Researcher: The target is a cupin domain-containing protein from Bacillaceae.

Target sequence: MYYVPNSYSYHPHNTVPIYRQSVYSTQNYSFFQPMNRQVPVALTDYGGQPFVVNIHQATLRNDTYRTALWTGSQFQITLMSLNKGEDIGLQMFPDIDVFLHVSQGKGLVQMGKDQNHIDFVRKIDPQTAIIVPAGMWNNIVNVGDGPLKLYSIYAPPNHPIGTIYATKEQAYTADGHG

Starting minibinder: MRFDEAFLTEPERMAALLEELKELLIDFDDEDIHDEIFDMIDEGANSPEGLRAIIERLEEYRRRQ

Predicted structure:
């Protein structure tokens, strides 16, 4: 029996563009260019556009259960934060390979070829890569004192473009069943 | 041991022991003990016997609190 978090905190990092109409009309400072100093990358789905990001810092800044950061035709990047005691839930994708990378926290990963036969268990902590081949049952549990923060790559994409789930509860309700 | 393993298959024993271990680790907040337990997990958490030894070690620490 695994522990379910008793609360969640919602931080709507608004992914909506912060502004800007083309109010800067003219020929001066172009509103098509960054200001003197680049603000932190907004945590929103950039679709299949060319994209460069400090993925470690983006992962650390994310407080949602899952936020899609980039969704292309071949793979999708999401950011995740699990509360203390929270897990992703035992799951399997028959035709999707999943890569995950731990940026913060401490956890356990479990894998097996059958949901009733878990025979691969390992510690995960910062700088750990987790490779889940298609067809492998897996779960990740936060057993540390604070948030477990990861980013993931689904190949091919798994979640709807622009997905933001503030909590695990919301993710389950919105996807229904996957 | 929290349950009677005589009635369980090996995968069922693994699942039950893994759940017990997860519950104990979530309740424990001593980093040095966590580090020792995680080293044991990486070396021996692939069998019921290995998990049982790890759980017993963690329970020892709990009793000395």
């Amino acid at each position: 029996m695994y522990y379910v978090p008793n609360s969640y905190s919602y931080h709507p990092h608004n992914t909506v563009p912060i502004y800007r109409q083309s109010v800067y009309s003219t020929q001066n400072y172009s509103f098509f260019q960054p200001m003197n100093r680049q603000v932190p990358v907004a945590l929103t789905d950039y679709g299949g556009q060319p994209f460069v990001v400090n993925i470690h810092q983006a992962t650390l800044r994310n407080d949602t259960y899952r936020t899609a950061l980039w969704t292309g035709s071949q793979f999708q990047i999401t950011l995740m934060s699990l509360n203390k005691g929270e897990d992703i839930g035992l799951q399997m994708f028959p035709d999707i390979d999943v890569f995950l990378h731990v940026s913060q926290g401490k956890g356990l990963v479990q894998m097996g070829k059958d949901q009733n036969h878990i025979d691969f268990v390992r510690k995960i902590d910062p700088q750990t890569a987790i490779i889940v081949p298609a067809g492998m049952w897996n779960n990740i549990v936060n057993v540390g004192d604070g948030p477990l923060k990861l980013y993931s790559i689904y190949a091919p994409p798994n979640h709807p473009i622009g997905t933001i789930y503030a909590t695990k509860e919301q993710a389950y309700t919105a996807d229904g069943h996957g | 041991m929290r349950f009677d393993e005589a009635f369980l298959t090996e995968p069922e024993r693994m699942a039950a022991l893994l759940e017990e271990l997860k519950e104990l680790l979530i309740d424990f907040d001593d980093e040095d003990i966590h580090d020792e337990i995680f080293d044991m997990i990486d070396e021996g958490a692939n069998s019921p016997e290995g998990l049982r030894a790890i759980i017993e070690r963690l329970e020892e620490y709990r009793r000395r609190q």

Modeller: All structures here are computed, and every change in binding is a prediction rather than a measurement.

Researcher: What does E19Y do in the binder's first helix?

Modeller: It gives a predicted loss. An acidic side chain becomes a large aromatic one, but neither version has a reliable placement on the target, so contacts cannot explain the difference.

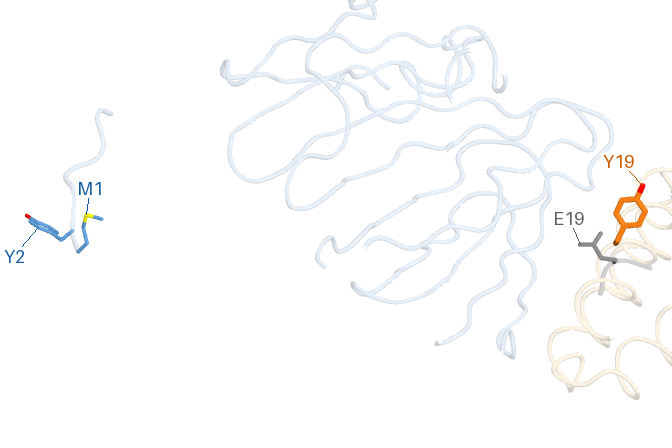
E19Y near target Met1 and Tyr2, with the old side chain gray, the new one orange and target residues blue. In every panel, a dashed line is a polar contact in that particular model; some don't hold up in repeat predictions, and the text doesn't count them.

Researcher: And E23N, one turn further along?

Modeller: It is predicted to be neutral. Asparagine is shorter than glutamate and uncharged, but the binder's position stays uncertain. The starting design remains the incumbent.

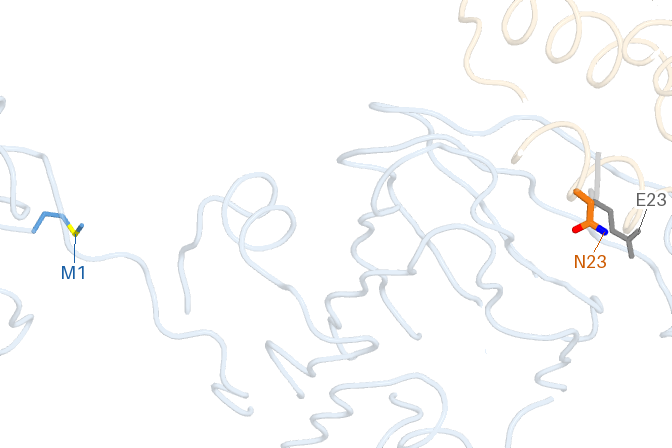
E23N with target Met1.

Researcher: How does M14A/K22L/D42K fare?

Modeller: It ranks worse. It trims a side chain and removes a positive charge in helix 1, and reverses a charge in helix 2. With no dependable complex to inspect, I cannot single out a cause.

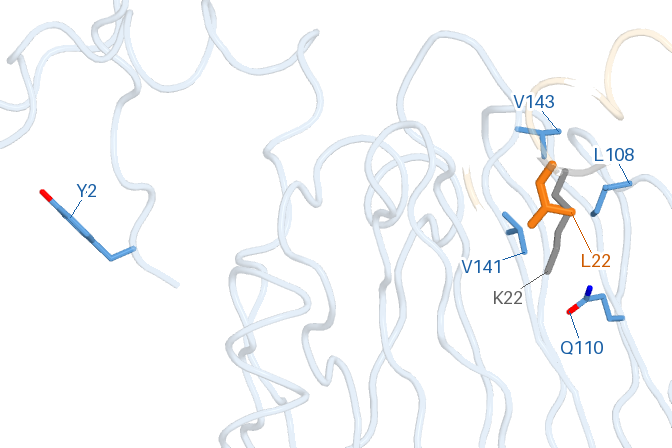
K22L with target Leu108, Gln110, Val141 and Val143.

Researcher: What about L18I/I41P/D42P?

Modeller: Predicted binding is reduced, and the docking is still unresolved. Proline lacks the backbone NH that helical hydrogen bonds need, so consecutive prolines may disrupt helix 2, though their effect cannot be separated from that of Ile18.

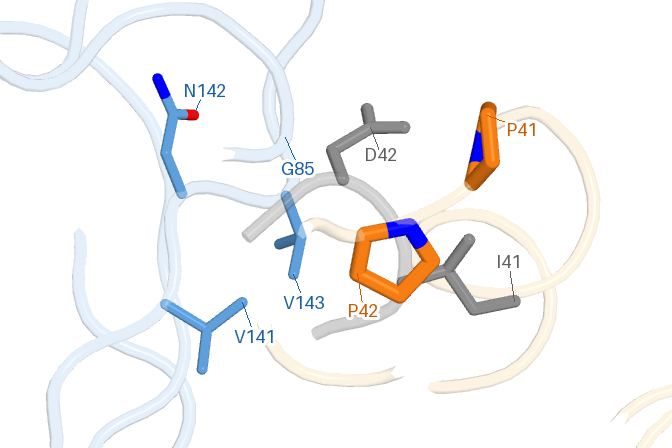
I41P and D42P near target Val141 to Val143, with the old binder superposed on the new pose.

Researcher: What happens with E19D?

Modeller: Predicted binding is essentially unchanged. Aspartate keeps the charge on a shorter side chain and is tolerated where tyrosine is not, but the binder still has no clear site.

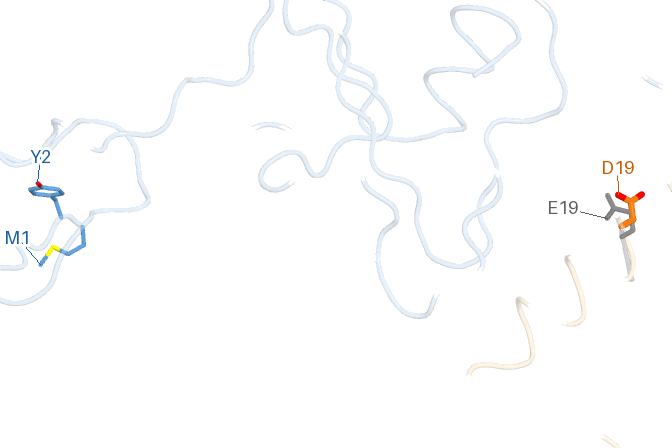
E19D with target Met1 and Tyr2.

Researcher: And L25F, toward the end of helix 1?

Modeller: It ranks about level with the incumbent. Exchanging an aliphatic side chain for an aromatic ring leaves the binding mode undefined.

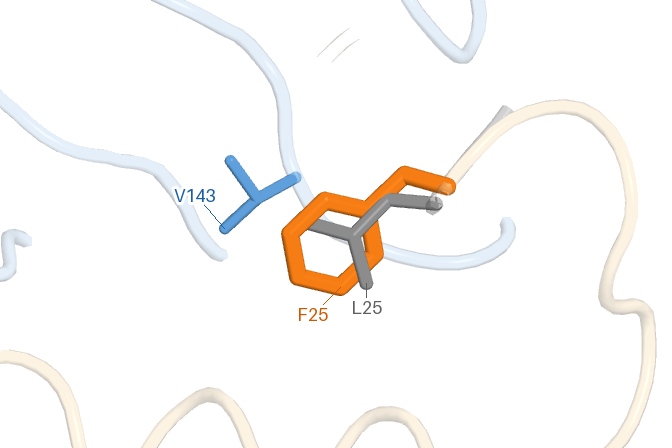
L25F near target Val143, with the old binder superposed on the new pose.

Researcher: What does L18M do?

Modeller: It is predicted to be neutral. Methionine is a more flexible hydrophobic residue of similar size, and neither version yields contacts I can trust.

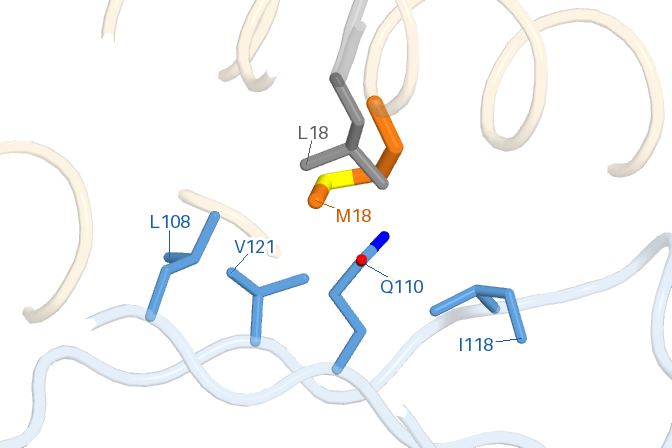
L18M with target Leu108, Gln110, Ile118 and Val121.

Researcher: How about I41V in helix 2?

Modeller: That is a large predicted gain, and it becomes the incumbent. The binder now adopts a well-defined position, with Val41 against Leu108 and Lys123 on the target's strands. Valine keeps isoleucine's branched, nonpolar character with one carbon fewer, which may let the helix sit closer.

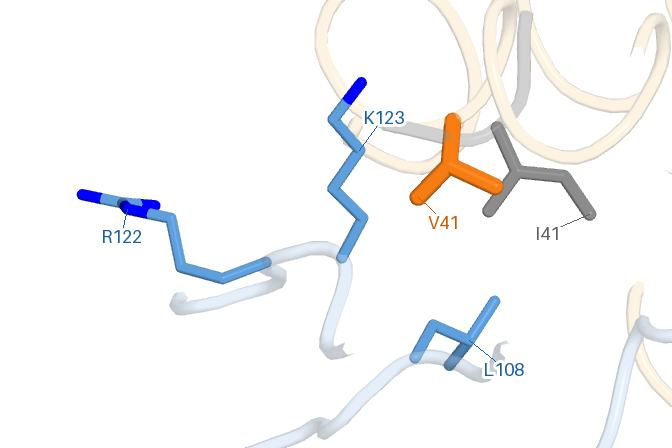
I41V near target Leu108, Arg122 and Lys123, with the old binder superposed on the new pose.

Researcher: With Val41 in place, what does I26W/F28Y/E31Q do?

Modeller: The modelled interface deteriorates sharply. Binder Ile26 only grazes target Lys84 and Gly85, whereas Trp26 lies against Gly85 and Glu86 and hydrogen-bonds to the Gly85 backbone. Tyr28 keeps the backbone hydrogen bond to target Lys84, and Gln31 still touches target Asp145 without the like charge. These changes look harmless or helpful, so the contacts do not explain the loss.

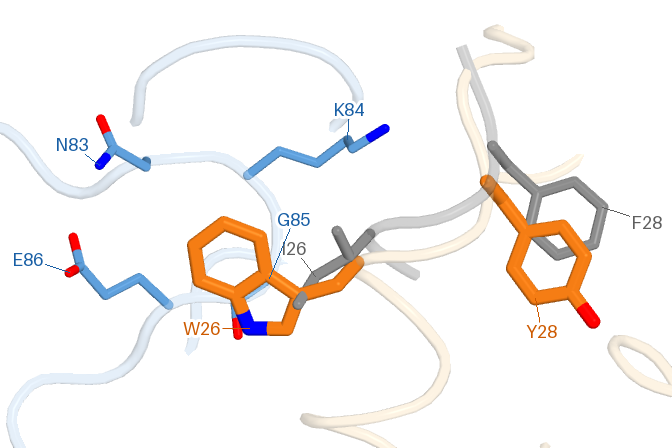
I26W and F28Y with target Lys84, Gly85 and Glu86.

Researcher: And F38V, in the middle of helix 2?

Modeller: It ranks worse. The binder's Phe38 spreads over target Lys106, Lys123, Ile124, Asp125 and Val143, while valine reaches only the lysines. Binder Leu18 picks up target Val141, but that apparently cannot replace the surface the ring covers.

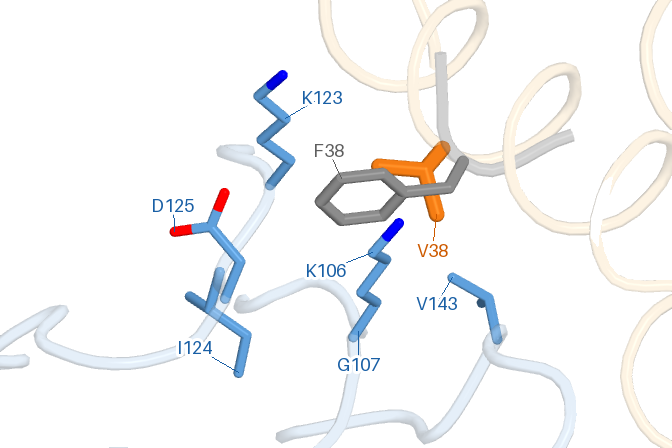
F38V with target Lys106, Lys123, Ile124, Asp125 and Val143.

Researcher: What is the result of L18F?

Modeller: Predicted binding stays about the same, so Leu18 is kept. Leucine rests on target Gln110, and phenylalanine extends to Leu108 and Val121 as well. There seems to be room for a ring, but the wider contact brings no evident benefit.

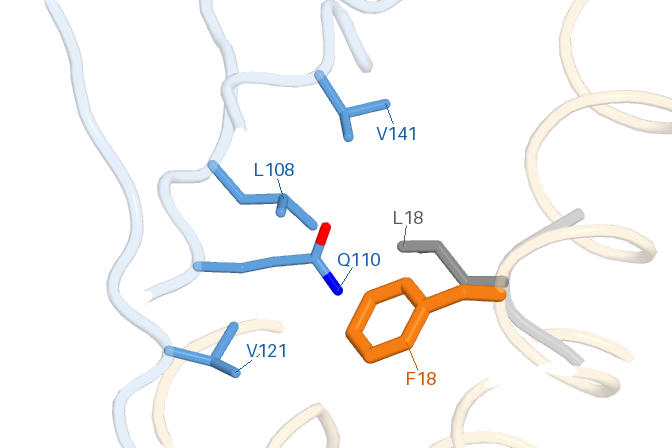
L18F with target Leu108, Gln110 and Val121.

Researcher: And L18A?

Modeller: It produces a large predicted loss. Leucine's contact with target Gln110 gives way to a complex with no reliable arrangement. Since phenylalanine is tolerated, I infer that this position needs hydrophobic bulk, whether to meet the target or to support the binder's own helices.

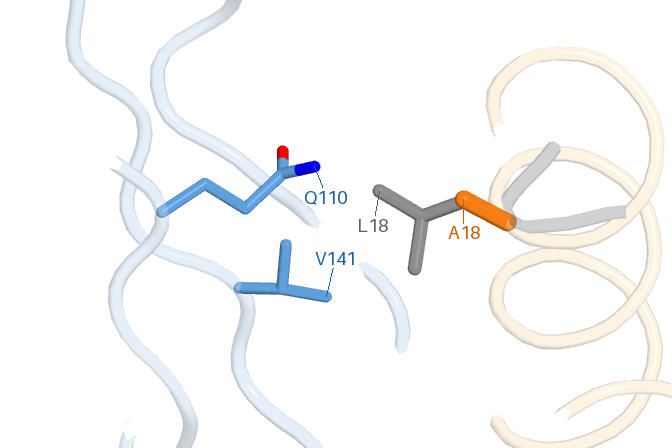
L18A near target Gln110 and Val141, with the variant superposed on the earlier pose.

Researcher: How does H34W fare in helix 2?

Modeller: It is predicted to be strongly deleterious. Binder His34 sits against target Lys84, Gly144 and Asp145 and hydrogen-bonds to the backbone of Val143 and Gly144. With tryptophan, the docking becomes uncertain. Its fused rings may be too large to fit beside that loop.

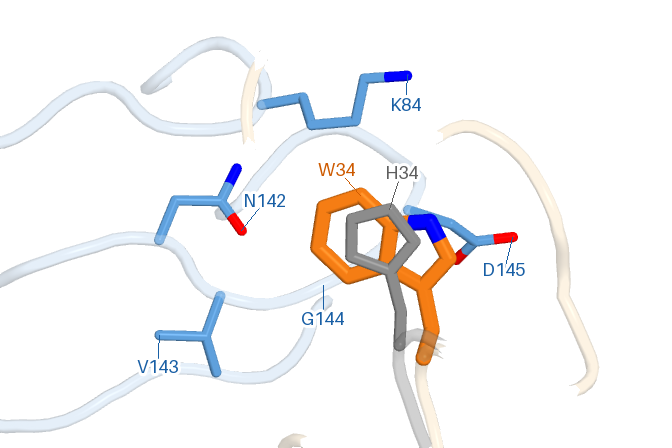
H34W near target Lys84 and Val143 to Asp145, with the variant superposed on the earlier pose.

Researcher: What about M14H, early in helix 1?

Modeller: Predicted binding is improved, making this the incumbent. Met14 has no consistent partner on the target, while His14 rests against Asp119, a plausible neighbor for a polar ring. Elsewhere, binder Leu18 gains target Val121, Ile26 settles against Lys84, and Pro11 leaves Asn116. Binder Lys22 trades its salt bridge with target Asp87 for a hydrogen bond to Gln110. The benefit may therefore reflect a broader adjustment of helix 1.

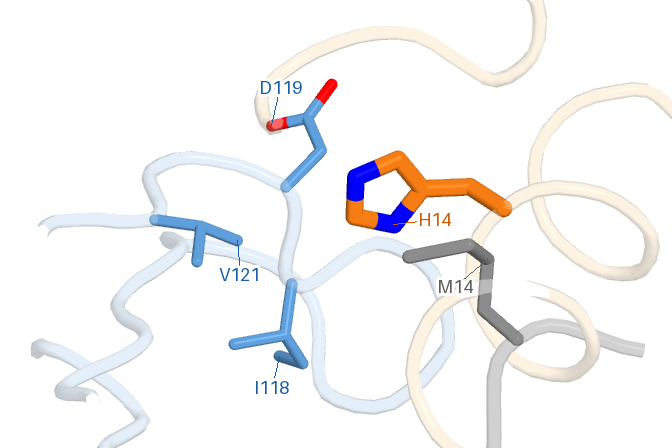
M14H with target Ile118, Asp119 and Val121.

Researcher: What does V41I do in this background?

Modeller: It ranks far worse. Val41 here touches target Leu108, Val121, Arg122 and Lys123, and isoleucine retains only Val121. Binder Asp35 and Phe38 both lose target Lys106, the former giving up a salt bridge. Binder His34 shifts its hydrogen bond from the target's Val143 backbone to Lys106, and Pro11 regains Asn116. The extra carbon appears to displace helix 2, consistent with the earlier result at this position.

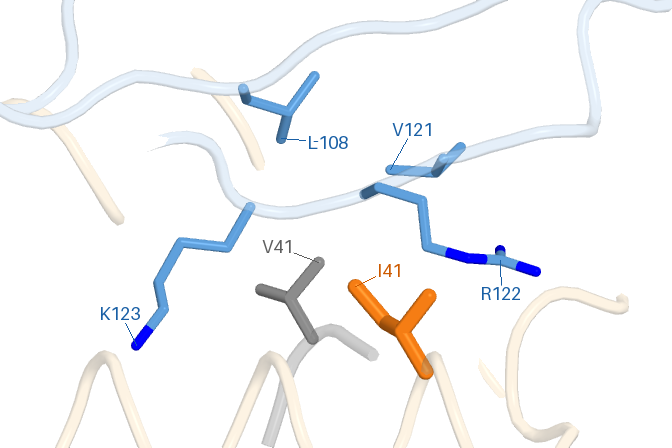
V41I with target Leu108, Val121, Arg122 and Lys123.

Researcher: And F38M?

Modeller: Predicted binding is greatly reduced. In the incumbent, Phe38 covers target Lys106, Gly107, Leu108, Lys123 and Val143, but with methionine the binder has no dependable placement. Taken with valine, this suggests that being hydrophobic is not enough. A broad, rigid ring seems to suit the surface formed by these nonpolar residues and the lysines' carbon chains.

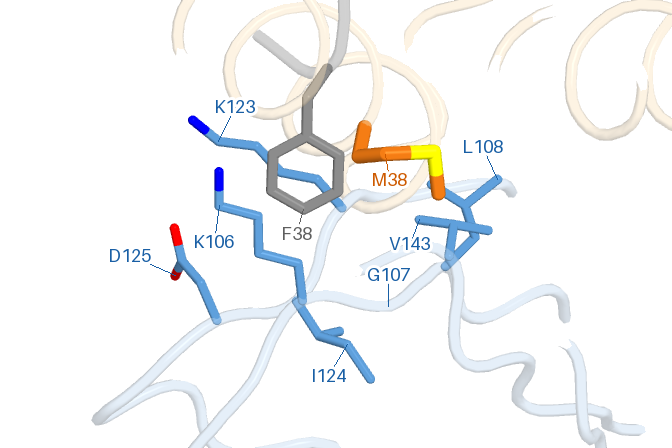
F38M near target Lys106, Gly107, Leu108, Lys123 and Val143, with the variant superposed on the earlier pose.

Researcher: What happens with H34F?

Modeller: The modelled interface improves, and Phe34 is carried forward. Histidine's hydrogen bond to the target's Val143 backbone gives way to light contact with Lys106 and Val143, and binder Glu31 comes near the like-charged target Asp145. Those contacts do not readily explain a gain. One possibility is that a single nonpolar ring is easier to bury than histidine and easier to fit than tryptophan.

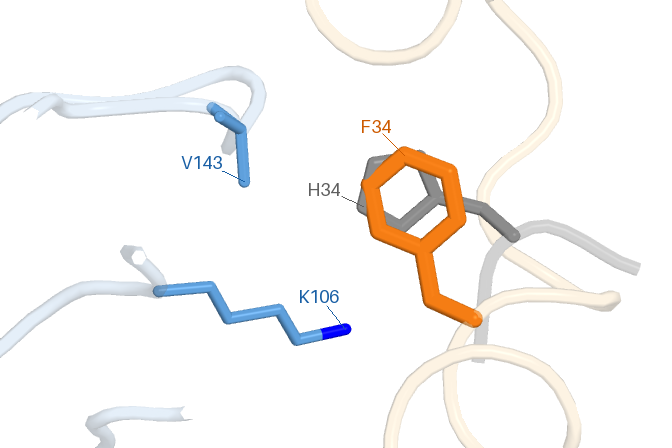
H34F with target Lys106 and Val143.

Researcher: How does F28E/E31D/A53E compare?

Modeller: It is a predicted gain and replaces the incumbent. In the binder's loop, Phe28 brushes target Asp145, whereas Glu28 makes no lasting contact. Glu31 forms a salt bridge with target Lys106 and touches Asp145, hydrogen-bonding to its backbone. The shorter Asp31 loses these interactions yet stays near Asp145's negative charge. Position 53, in helix 3, has no regular target partner either way. Binder Phe34 sits more firmly on target Lys106, while Val41 loses Val121. The contacts leave the gain largely unexplained, and no single substitution can take the credit.

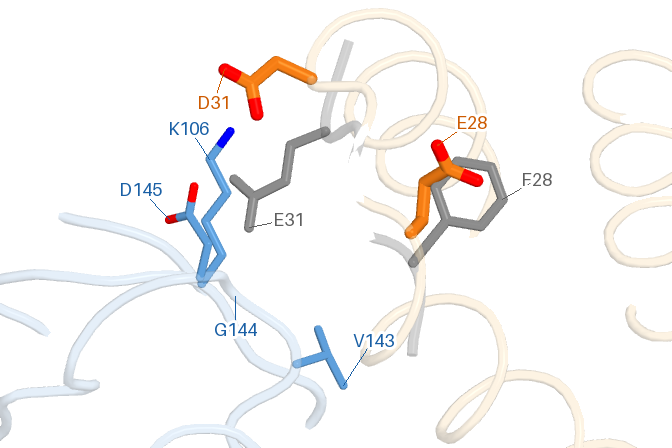
E31D and F28E with target Lys106, Val143, Gly144 and Asp145.

Researcher: Which design is best overall?

Modeller: The one carrying M14H/F28E/E31D/H34F/I41V/A53E. It ranks far better than the start, and its interface is predicted with confidence.

Final sequence: MRFDEAFLTEPERHAALLEELKELLIDEDDDDIFDEIFDMVDEGANSPEGLREIIERLEEYRRRQ

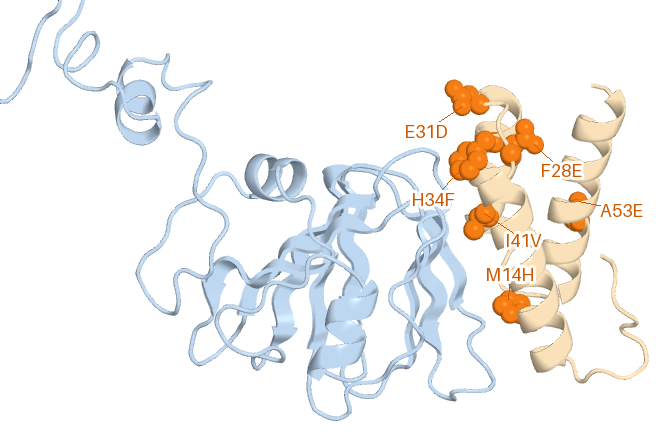
The whole final complex, with the target pale blue, the binder pale orange and side chains that differ from the start as orange spheres.

Researcher: What does this target want from a binder?

Modeller: The predictions favor a helix lying closely against the target's strands around Leu108 and Lys123. On that helix, they favor an aromatic ring at 38, a compact valine at 41, and phenylalanine at 34 against target Lys106 and Val143.

Polar contacts surround this patch in the final model, although none is tested in isolation. Binder Asp35 and Asp39 form salt bridges with target Lys106 and Lys123, respectively. Binder Asp42 hydrogen-bonds to the target's Lys123 backbone, and Asn46 to Arg122 and the Val121 backbone.

On helix 1, the predictions favor histidine at 14 beside target Asp119 and a sizeable hydrophobic residue at 18 against Gln110 and Val121. Binder Lys22 also hydrogen-bonds to Gln110, while Leu25 and Ile26 rest on target Val143.

They disfavor alanine at 18, tryptophan at 34, valine or methionine at 38, and isoleucine at 41. The fit of each side chain appears to matter more than simply adding contacts.